Nanobody mutations at the surface of a bacterial DUF5678 protein

A tryptophan on a beta strand offers its broad, flat ring to the nanobody at this site, with helices and the target's C-terminal tail nearby. The target is a bacterial DUF5678 domain-containing protein. No binding was measured, and all structures and outcomes here are computed predictions.

Target sequence: MLKRGTPEFERYWEDQEWALDHYTELMAQYLDQWVAVVNKQVVAAGEGIKEARRVAKEKTGEEHIPVIFLEGSFRVY

Starting nanobody: QVQLVESGGGSVQAGGSLRLSCAASGNGASDFDLGWFRQGPGKEREGVASIDKLFGLTYYTDSVKGRFTISQDNAKNTIYLQMNSLKPEDTAMYFCAGVQWFRYRGKILLRPHYWGRGTQVTVSS

Here is the predicted structure of the unmutated complex.
């Protein structure tokens, strides 16, 4: 089964969607950074994806955390 | 930095098959999913297929469903695209990309962060 109906699976995508819905606002604070999102809040940010994810995991205990890069100039068609 | 190397492109007649490969290497390569995009003459680049590492989900654009199959070898950090029943409209430069998957309003979106140089696929009638 590729898809799982668990709360953890759905929260991952909900947190990611929250970040996309707030992308402009997040970009104002975190330009050129990776932000880790848990429960619709930024819990860590940094210039490295692994470090942002690691810090977020330490703070929250969540195993699977969406991490989104905020960029204004990196756009692909 | 991440490097993506495509291979397997070429020329075939309609109805034929090709198998593309993309090997990813370098610092940070394991942090991204891999996917295939293509750009045909006079067209915008479009997503073709991707496989997500976290959940094992697959994405295909509608025009290739049932004809193309994506697979992965995680030990080699490599993805493959088996392209069967090729049509002239599949003619394009095919690019491997390091991507992040998004699920937004019921749709799968692929956000590329890294690109390969591309491999040409030409399908003649």
């Amino acid at each position: 089964m590729l898809k799982r109906g668990t709360p953890e699976f759905e929260r991952y995508w909900e947190d990611q969607e929250w970040a996309l819905d707030h992308y402009t606002e997040l970009m104002a604070q975190y330009l050129d950074q990776w932000v880790a999102v848990v429960n619709k809040q930024v819990v860590a940010a940094g210039e490295g994806i692994k470090e942002a994810r690691r810090v977020a995991k330490e703070k929250t205990g969540e195993e699977h955390i969406p991490v989104i890069f905020l960029e204004g100039s990196f756009r692909v068609y | 930095q991440v490097q993506l190397v495509e291979s397997g492109g070429g020329s075939v007649q309609a109805g034929g098959s090709l198998r593309l490969s993309c090997a990813a290497s370098g610092n940070g390569a394991s942090d991204f999913d891999l996917g295939w995009f293509r750009q045909g003459p006079g067209k915008e680049r479009e997503g073709v297929a991707s496989i997500d590492k976290l959940f094992g989900l697959t994405y295909y654009t509608d025009s290739v469903k049932g004809r193309f199959t994506i697979s992965q070898d995680n030990a080699k950090n490599t993805i493959y695209l088996q392209m069967n029943s090729l049509k002239p409209e599949d003619t394009a430069m095919y690019f491997c990309a390091g991507v992040q998957w998004f699920r937004y309003r019921g749709k799968i979106l692929l956000r590329p962060h890294y690109w390969g140089r591309g491999t040409q696929v030409t399908v003649s009638s």

Numbering is sequential along each chain rather than by an antibody scheme, and that tryptophan is target W34. Target residues are labelled as such, and all others belong to the binder.

Round 1 makes the CDR3 mutation Q100I. The glutamine rests against target W34 and hydrogen bonds to the backbone of target V67. With Q100I in place, the binder is predicted to outbind the starting design. Isoleucine keeps the tryptophan contact without the hydrogen bond, F32 now reaches target I49, and several polar contacts rearrange. A nonpolar side chain probably suits the ring better. Q100I is carried forward.

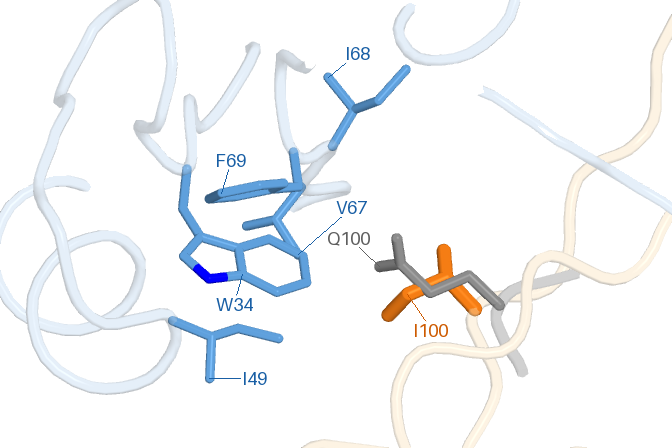
Q100I near target W34, I49 and V67, with the old side chain gray, the new one orange and target residues blue. The close-ups each come from a single predicted structure, whose polar contacts are dashed; the text counts only contacts that most of the models share.

Round 2 tries I100H, replacing the isoleucine that lies against target W34. Computationally, this binder compares unfavorably with the best design so far. Histidine still touches the ring, but F32 loses target I49. The more polar imidazole may fit this hydrophobic patch less well, and isoleucine stays.

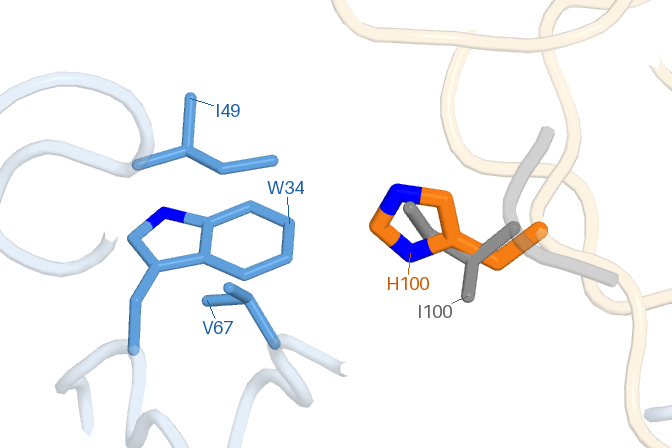
I100H beside target W34, I49 and V67.

Round 3 tests L54V/H113Y. In CDR2, L54 touches target Y12 and H64, while in CDR3, H113 touches target W34 and F69. The variant is predicted to bind worse and is dropped. Tyrosine keeps both of the histidine's partners, whereas the shorter valine loses target Y12. That lost packing could matter, but either mutation may be responsible.

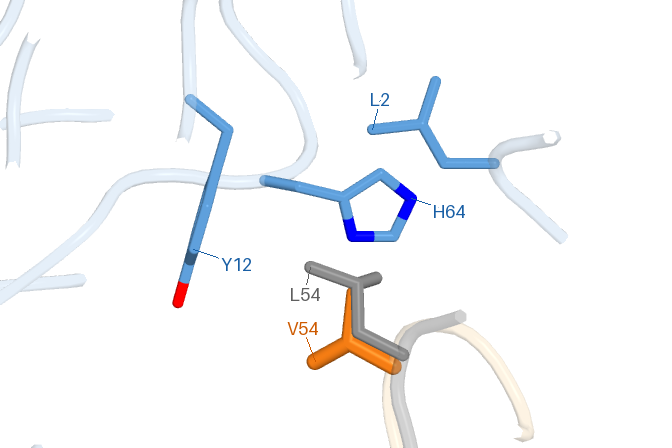
L54V with target L2, Y12 and H64.

Round 4 introduces R103L in CDR3. The arginine forms a salt bridge with target E10, leans on target W13 and bonds through its backbone to target Q16. The modelled complex is likely tighter than with the best design so far. Leucine gives up the salt bridge and retains the other contacts, suggesting that covering this second tryptophan matters more than pairing charges. R103L is kept.

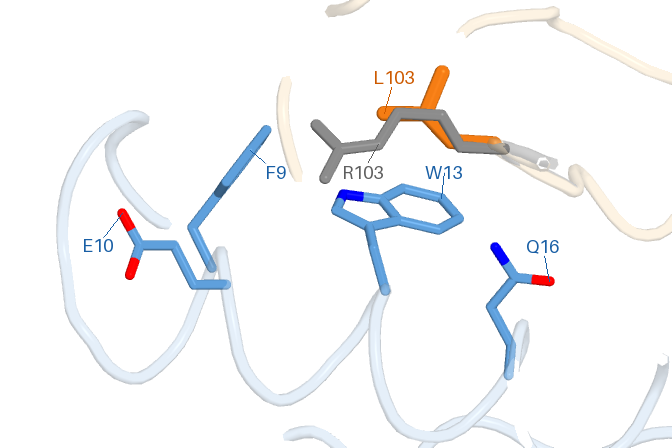
R103L among target F9, E10, W13 and Q16.

Round 5 makes I100Q, returning glutamine where isoleucine contacts target W34. With it in place, the binder appears in the model to underperform the best design so far. The hydrogen bond to target V67 returns, but packing on target W34 goes, as does the contact of F32 with target I49. The bond apparently cannot repay the lost packing, so isoleucine remains.

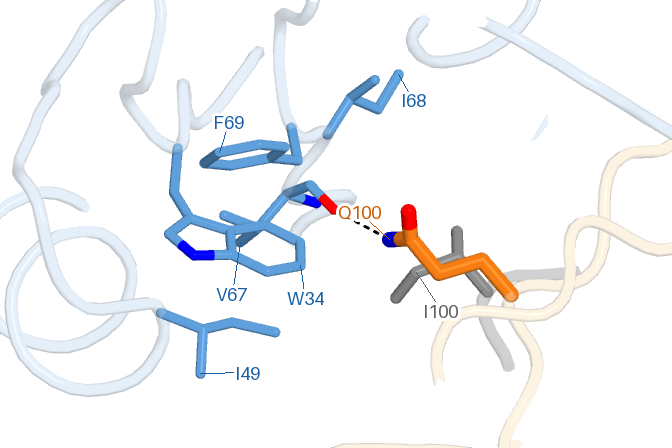
I100Q near target W34, I49 and V67.

Round 6 tries L103Y, where leucine lies on target W13 and its backbone bonds to target Q16. Computed binding is far weaker than for the best design so far. Tyrosine still meets the tryptophan, but the backbone bond disappears. Its long, rigid ring may displace the loop, although the contacts alone hardly explain so large a drop. Leucine stays.

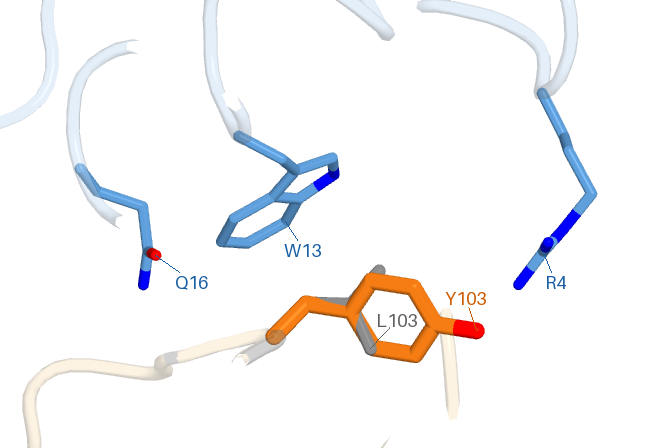
L103Y with target R4, W13 and Q16.

Round 7 moves to CDR1 with N27I, at an asparagine that only grazes target K50. The variant is expected to bind about as well and is not adopted. Isoleucine finds no lasting partner, probably because this position lies at the fringe of the interface.

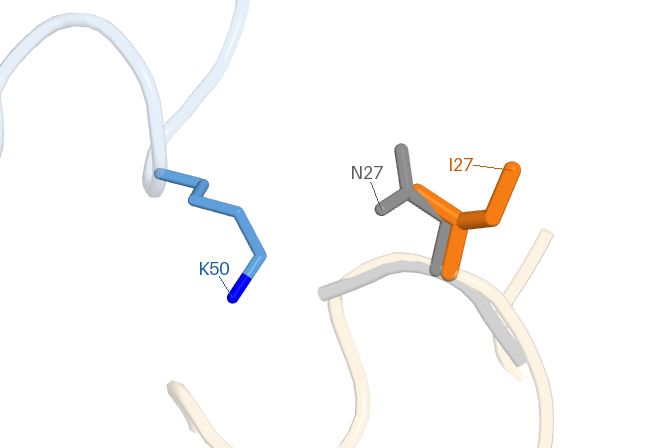
N27I and target K50.

Round 8 combines L54V/W101I. L54 contacts target Y12 and H64, and W101 in CDR3 contacts target W13. The predicted complex is likely tighter than with the best design so far. V54 keeps target H64 and gains a backbone-to-backbone hydrogen bond with target L2, I101 still meets target W13, and the R105 backbone bonds to target E17. Smaller side chains may let the loops settle closer. Neither mutation is tested alone, and valine was also part of the weaker predicted binder in round 3, so credit goes to the pair. Both are carried forward.

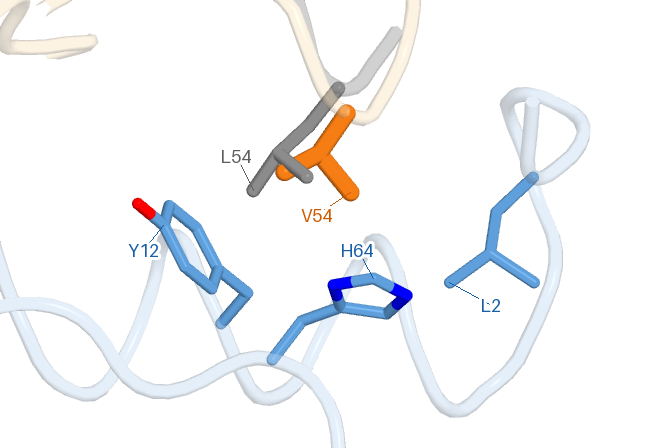
L54V beside target L2, Y12 and H64.

Round 9 tests I100R at the isoleucine touching target W34. With arginine in place, the binder is predicted to fall far short of the best design so far. It reaches target W34 and I49 and bonds to the backbone of target V67, but brings its positive charge close to target R53. Repulsion plausibly outweighs the added contacts, and the mutation is discarded.

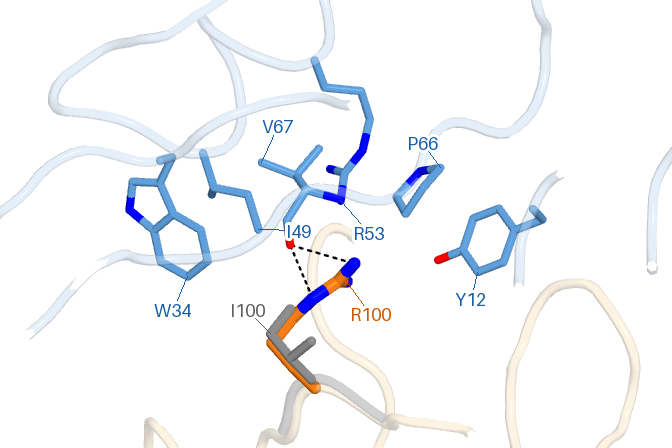
I100R among target W34, I49, R53 and V67.

Round 10 makes R105Y in CDR3. The arginine forms salt bridges with target E17 and D21, and its backbone bonds to the former. Computationally, the variant binds comparably to the best design so far. Tyrosine preserves the backbone bond, lies against both acids and hydrogen bonds to target D21. This looks like an even trade, and arginine is retained.

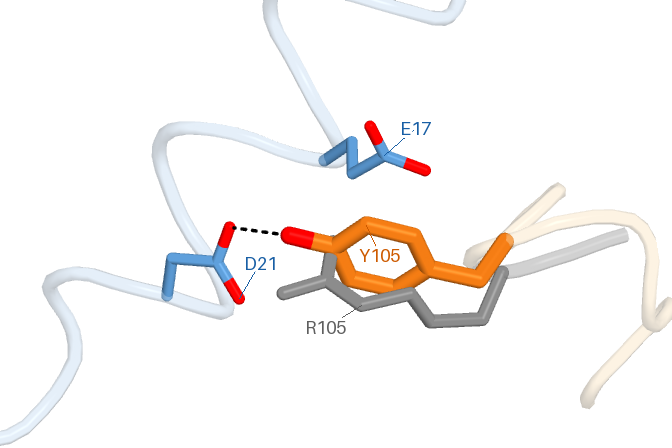
R105Y with target E17 and D21.

Round 11 revisits I100Q, now alongside V54 and I101, again replacing the isoleucine on target W34. The variant is predicted to bind worse and is set aside. This time glutamine both touches the ring and bonds to target V67, yet F32 again loses target I49. Isoleucine may therefore help organize the surrounding hydrophobic cluster.

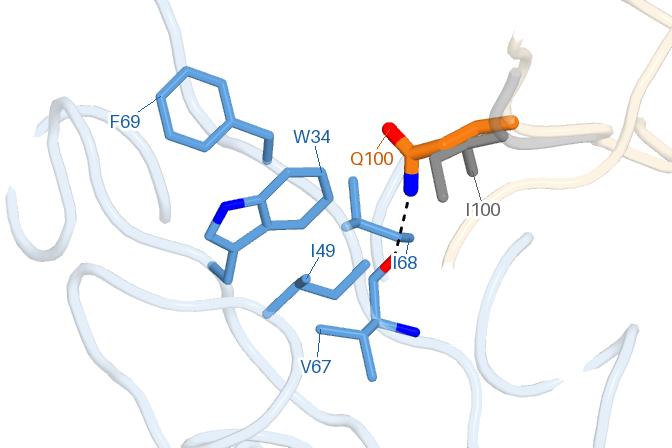
I100Q beside target W34, I49, V67 and F69.

Round 12 tries G56D in CDR2, where glycine just brushes target M1. The modelled complex is likely about as tight as with the best design so far. Aspartate makes fuller contact with the methionine, but a contact at a presumably mobile chain end may be worth little. Glycine stays.

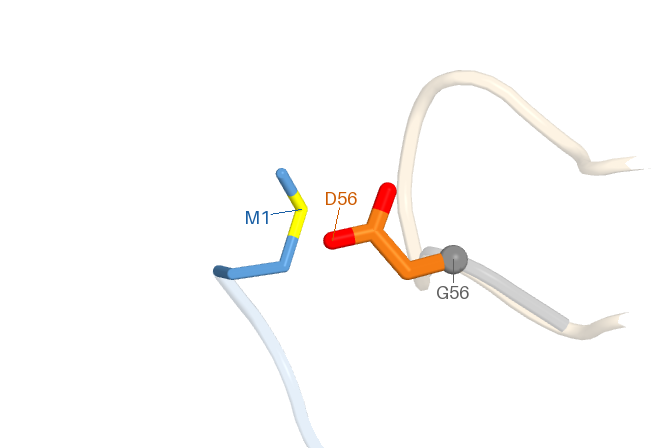
G56D next to target M1.

Round 13 pairs L109P/R111G in CDR3. L109 rests on target V76, and R111 forms a salt bridge with target E71. With both mutations in place, the binder is predicted to underperform the best design so far by a wide margin. The nanobody shifts on the target: proline meets target L20 and F74, glycine skims target S73 and F74, and D31 loses contacts with target K50 and R53. Proline restricts a backbone and glycine loosens it, so together they may reshape the loop. Neither is kept.

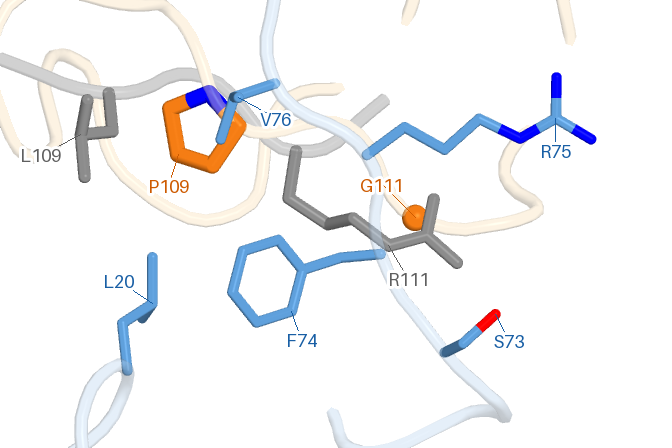
L109P/R111G near target L20, S73, F74 and V76, with the old binder laid onto the new pose.

Round 14 tests L103H, at the leucine that covers target W13 and bonds through its backbone to target Q16. Computed binding is comparable to that of the best design so far. Histidine keeps both interactions and adds a hydrogen bond to target Q16, while L57 and I101 lose target W13. Its smaller ring seems to fit where tyrosine's does not, but leucine is retained.

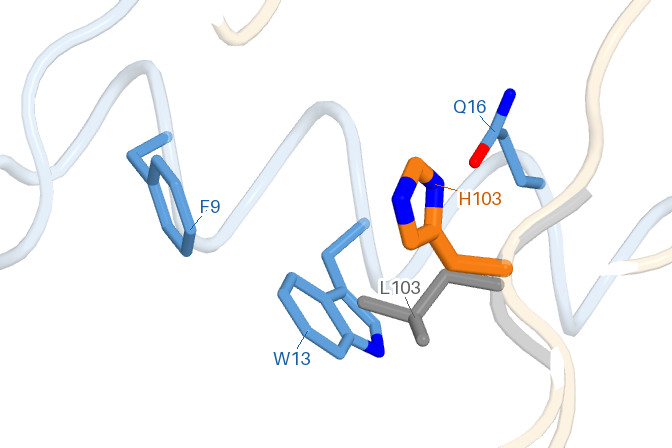
L103H with target F9, W13 and Q16.

Round 15 makes R111A, replacing the arginine paired with target E71. The variant is expected to bind about as well and is not adopted. Alanine and F102 both pick up target F74, so the salt bridge seems replaceable, and its loss alone is unlikely to explain round 13. The L103 backbone bond to target Q16 also goes, which cautions against blaming round 6 on that bond alone.

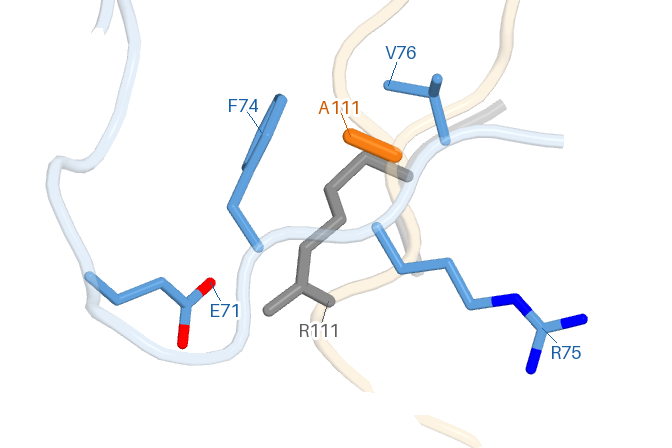
R111A near target E71, F74, R75 and V76.

Round 16 combines Y104L/R105H in CDR3. Y104 lies along target E17, L20 and D21 and hydrogen bonds to the aspartate, while R105 pairs with both acids. The predicted complex is likely no different in strength from that of the best design so far. Leucine keeps target E17 and L20, and histidine scarcely reaches target E17. New contacts from I101 to target Q16 and F102 to target F74 may offset the lost polar bonds. The pair is not taken forward.

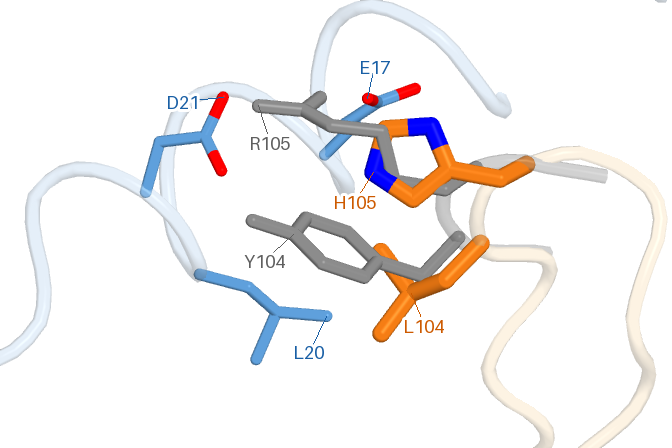
Y104L/R105H along target E17, L20 and D21.

Round 17 tries F55L in CDR2, where phenylalanine nestles among target L2, E8, F9, Y12 and W13. With leucine in place, the modelled binder trails the best design so far. Of those partners, only target F9 and Y12 remain, suggesting that it takes the larger ring to fill this space. Phenylalanine stays.

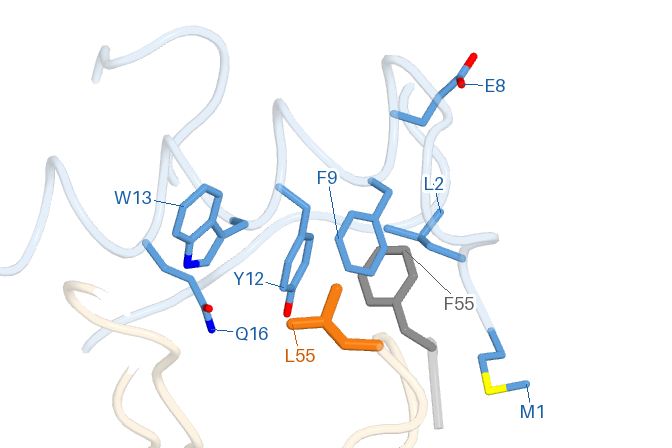
F55L among target L2, E8, F9, Y12 and W13.

Round 18 tests F32Y/I100Q. Both old residues touch target W34, and F32, in CDR1, also touches target I49. Computationally, the pair compares unfavorably with the best design so far and is dropped. Both new residues meet the tryptophan and glutamine bonds to target V67, but Y32 lacks the contact with target I49. Added polarity probably disturbs the cluster, though I100Q alone behaves similarly, so the tyrosine's share is unknown.

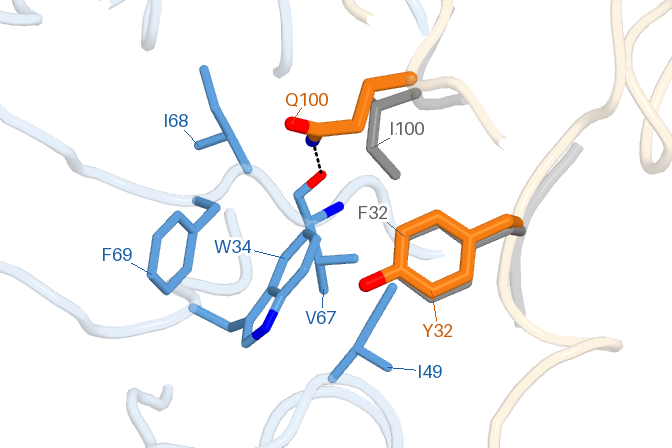
F32Y/I100Q near target W34, I49, V67 and F69.

Round 19 makes F55N/G56L. F55 contacts target L2, E8, F9, Y12 and W13, and G56 grazes target M1. The variant is predicted to bind worse and is not kept. Asparagine holds only target L2 and F9, and leucine hardly reaches target R4. Lost aromatic packing would agree with round 17, although the two mutations are not separated here.

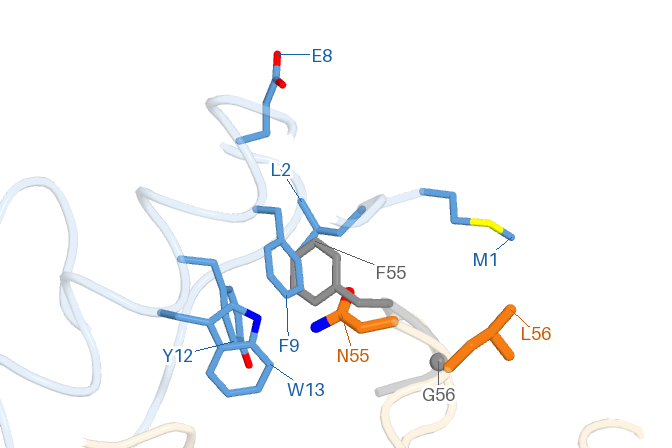
F55N/G56L with target M1, L2, F9, Y12 and W13.

The best design overall comes from round 8 and carries L54V/Q100I/W101I/R103L. It is predicted to bind far better than the starting nanobody, and its interface is modelled with confidence.

Final nanobody: QVQLVESGGGSVQAGGSLRLSCAASGNGASDFDLGWFRQGPGKEREGVASIDKVFGLTYYTDSVKGRFTISQDNAKNTIYLQMNSLKPEDTAMYFCAGVIIFLYRGKILLRPHYWGRGTQVTVSS

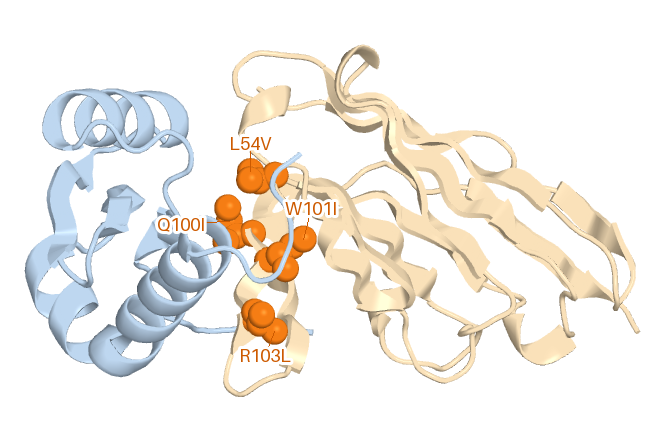
The whole final complex, with the target pale blue, the binder pale orange and side chains that differ from the start shown as orange spheres.

The predictions favor well-fitted, mostly nonpolar cover over the target's tryptophans W34 and W13. At target W34, that means isoleucine at binder position 100, accompanied by F32 and H113. Glutamine and histidine do less well at 100, and arginine, with its charge near target R53, much less well. At target W13, they favor phenylalanine at 55 and a medium-sized residue at 103, either leucine or histidine, over arginine and especially tyrosine. V54 and I101 are favored as a pair.

The contacts with the target's acids appear more forgiving, since the salt bridges from 105 and 111 can each be exchanged for other contacts at no evident predicted cost. The single mutations at peripheral positions 27 and 56 also change little. What the predictions advise against is polarity or positive charge at 100, a smaller side chain at 55, tyrosine at 103, and proline at 109 combined with glycine at 111.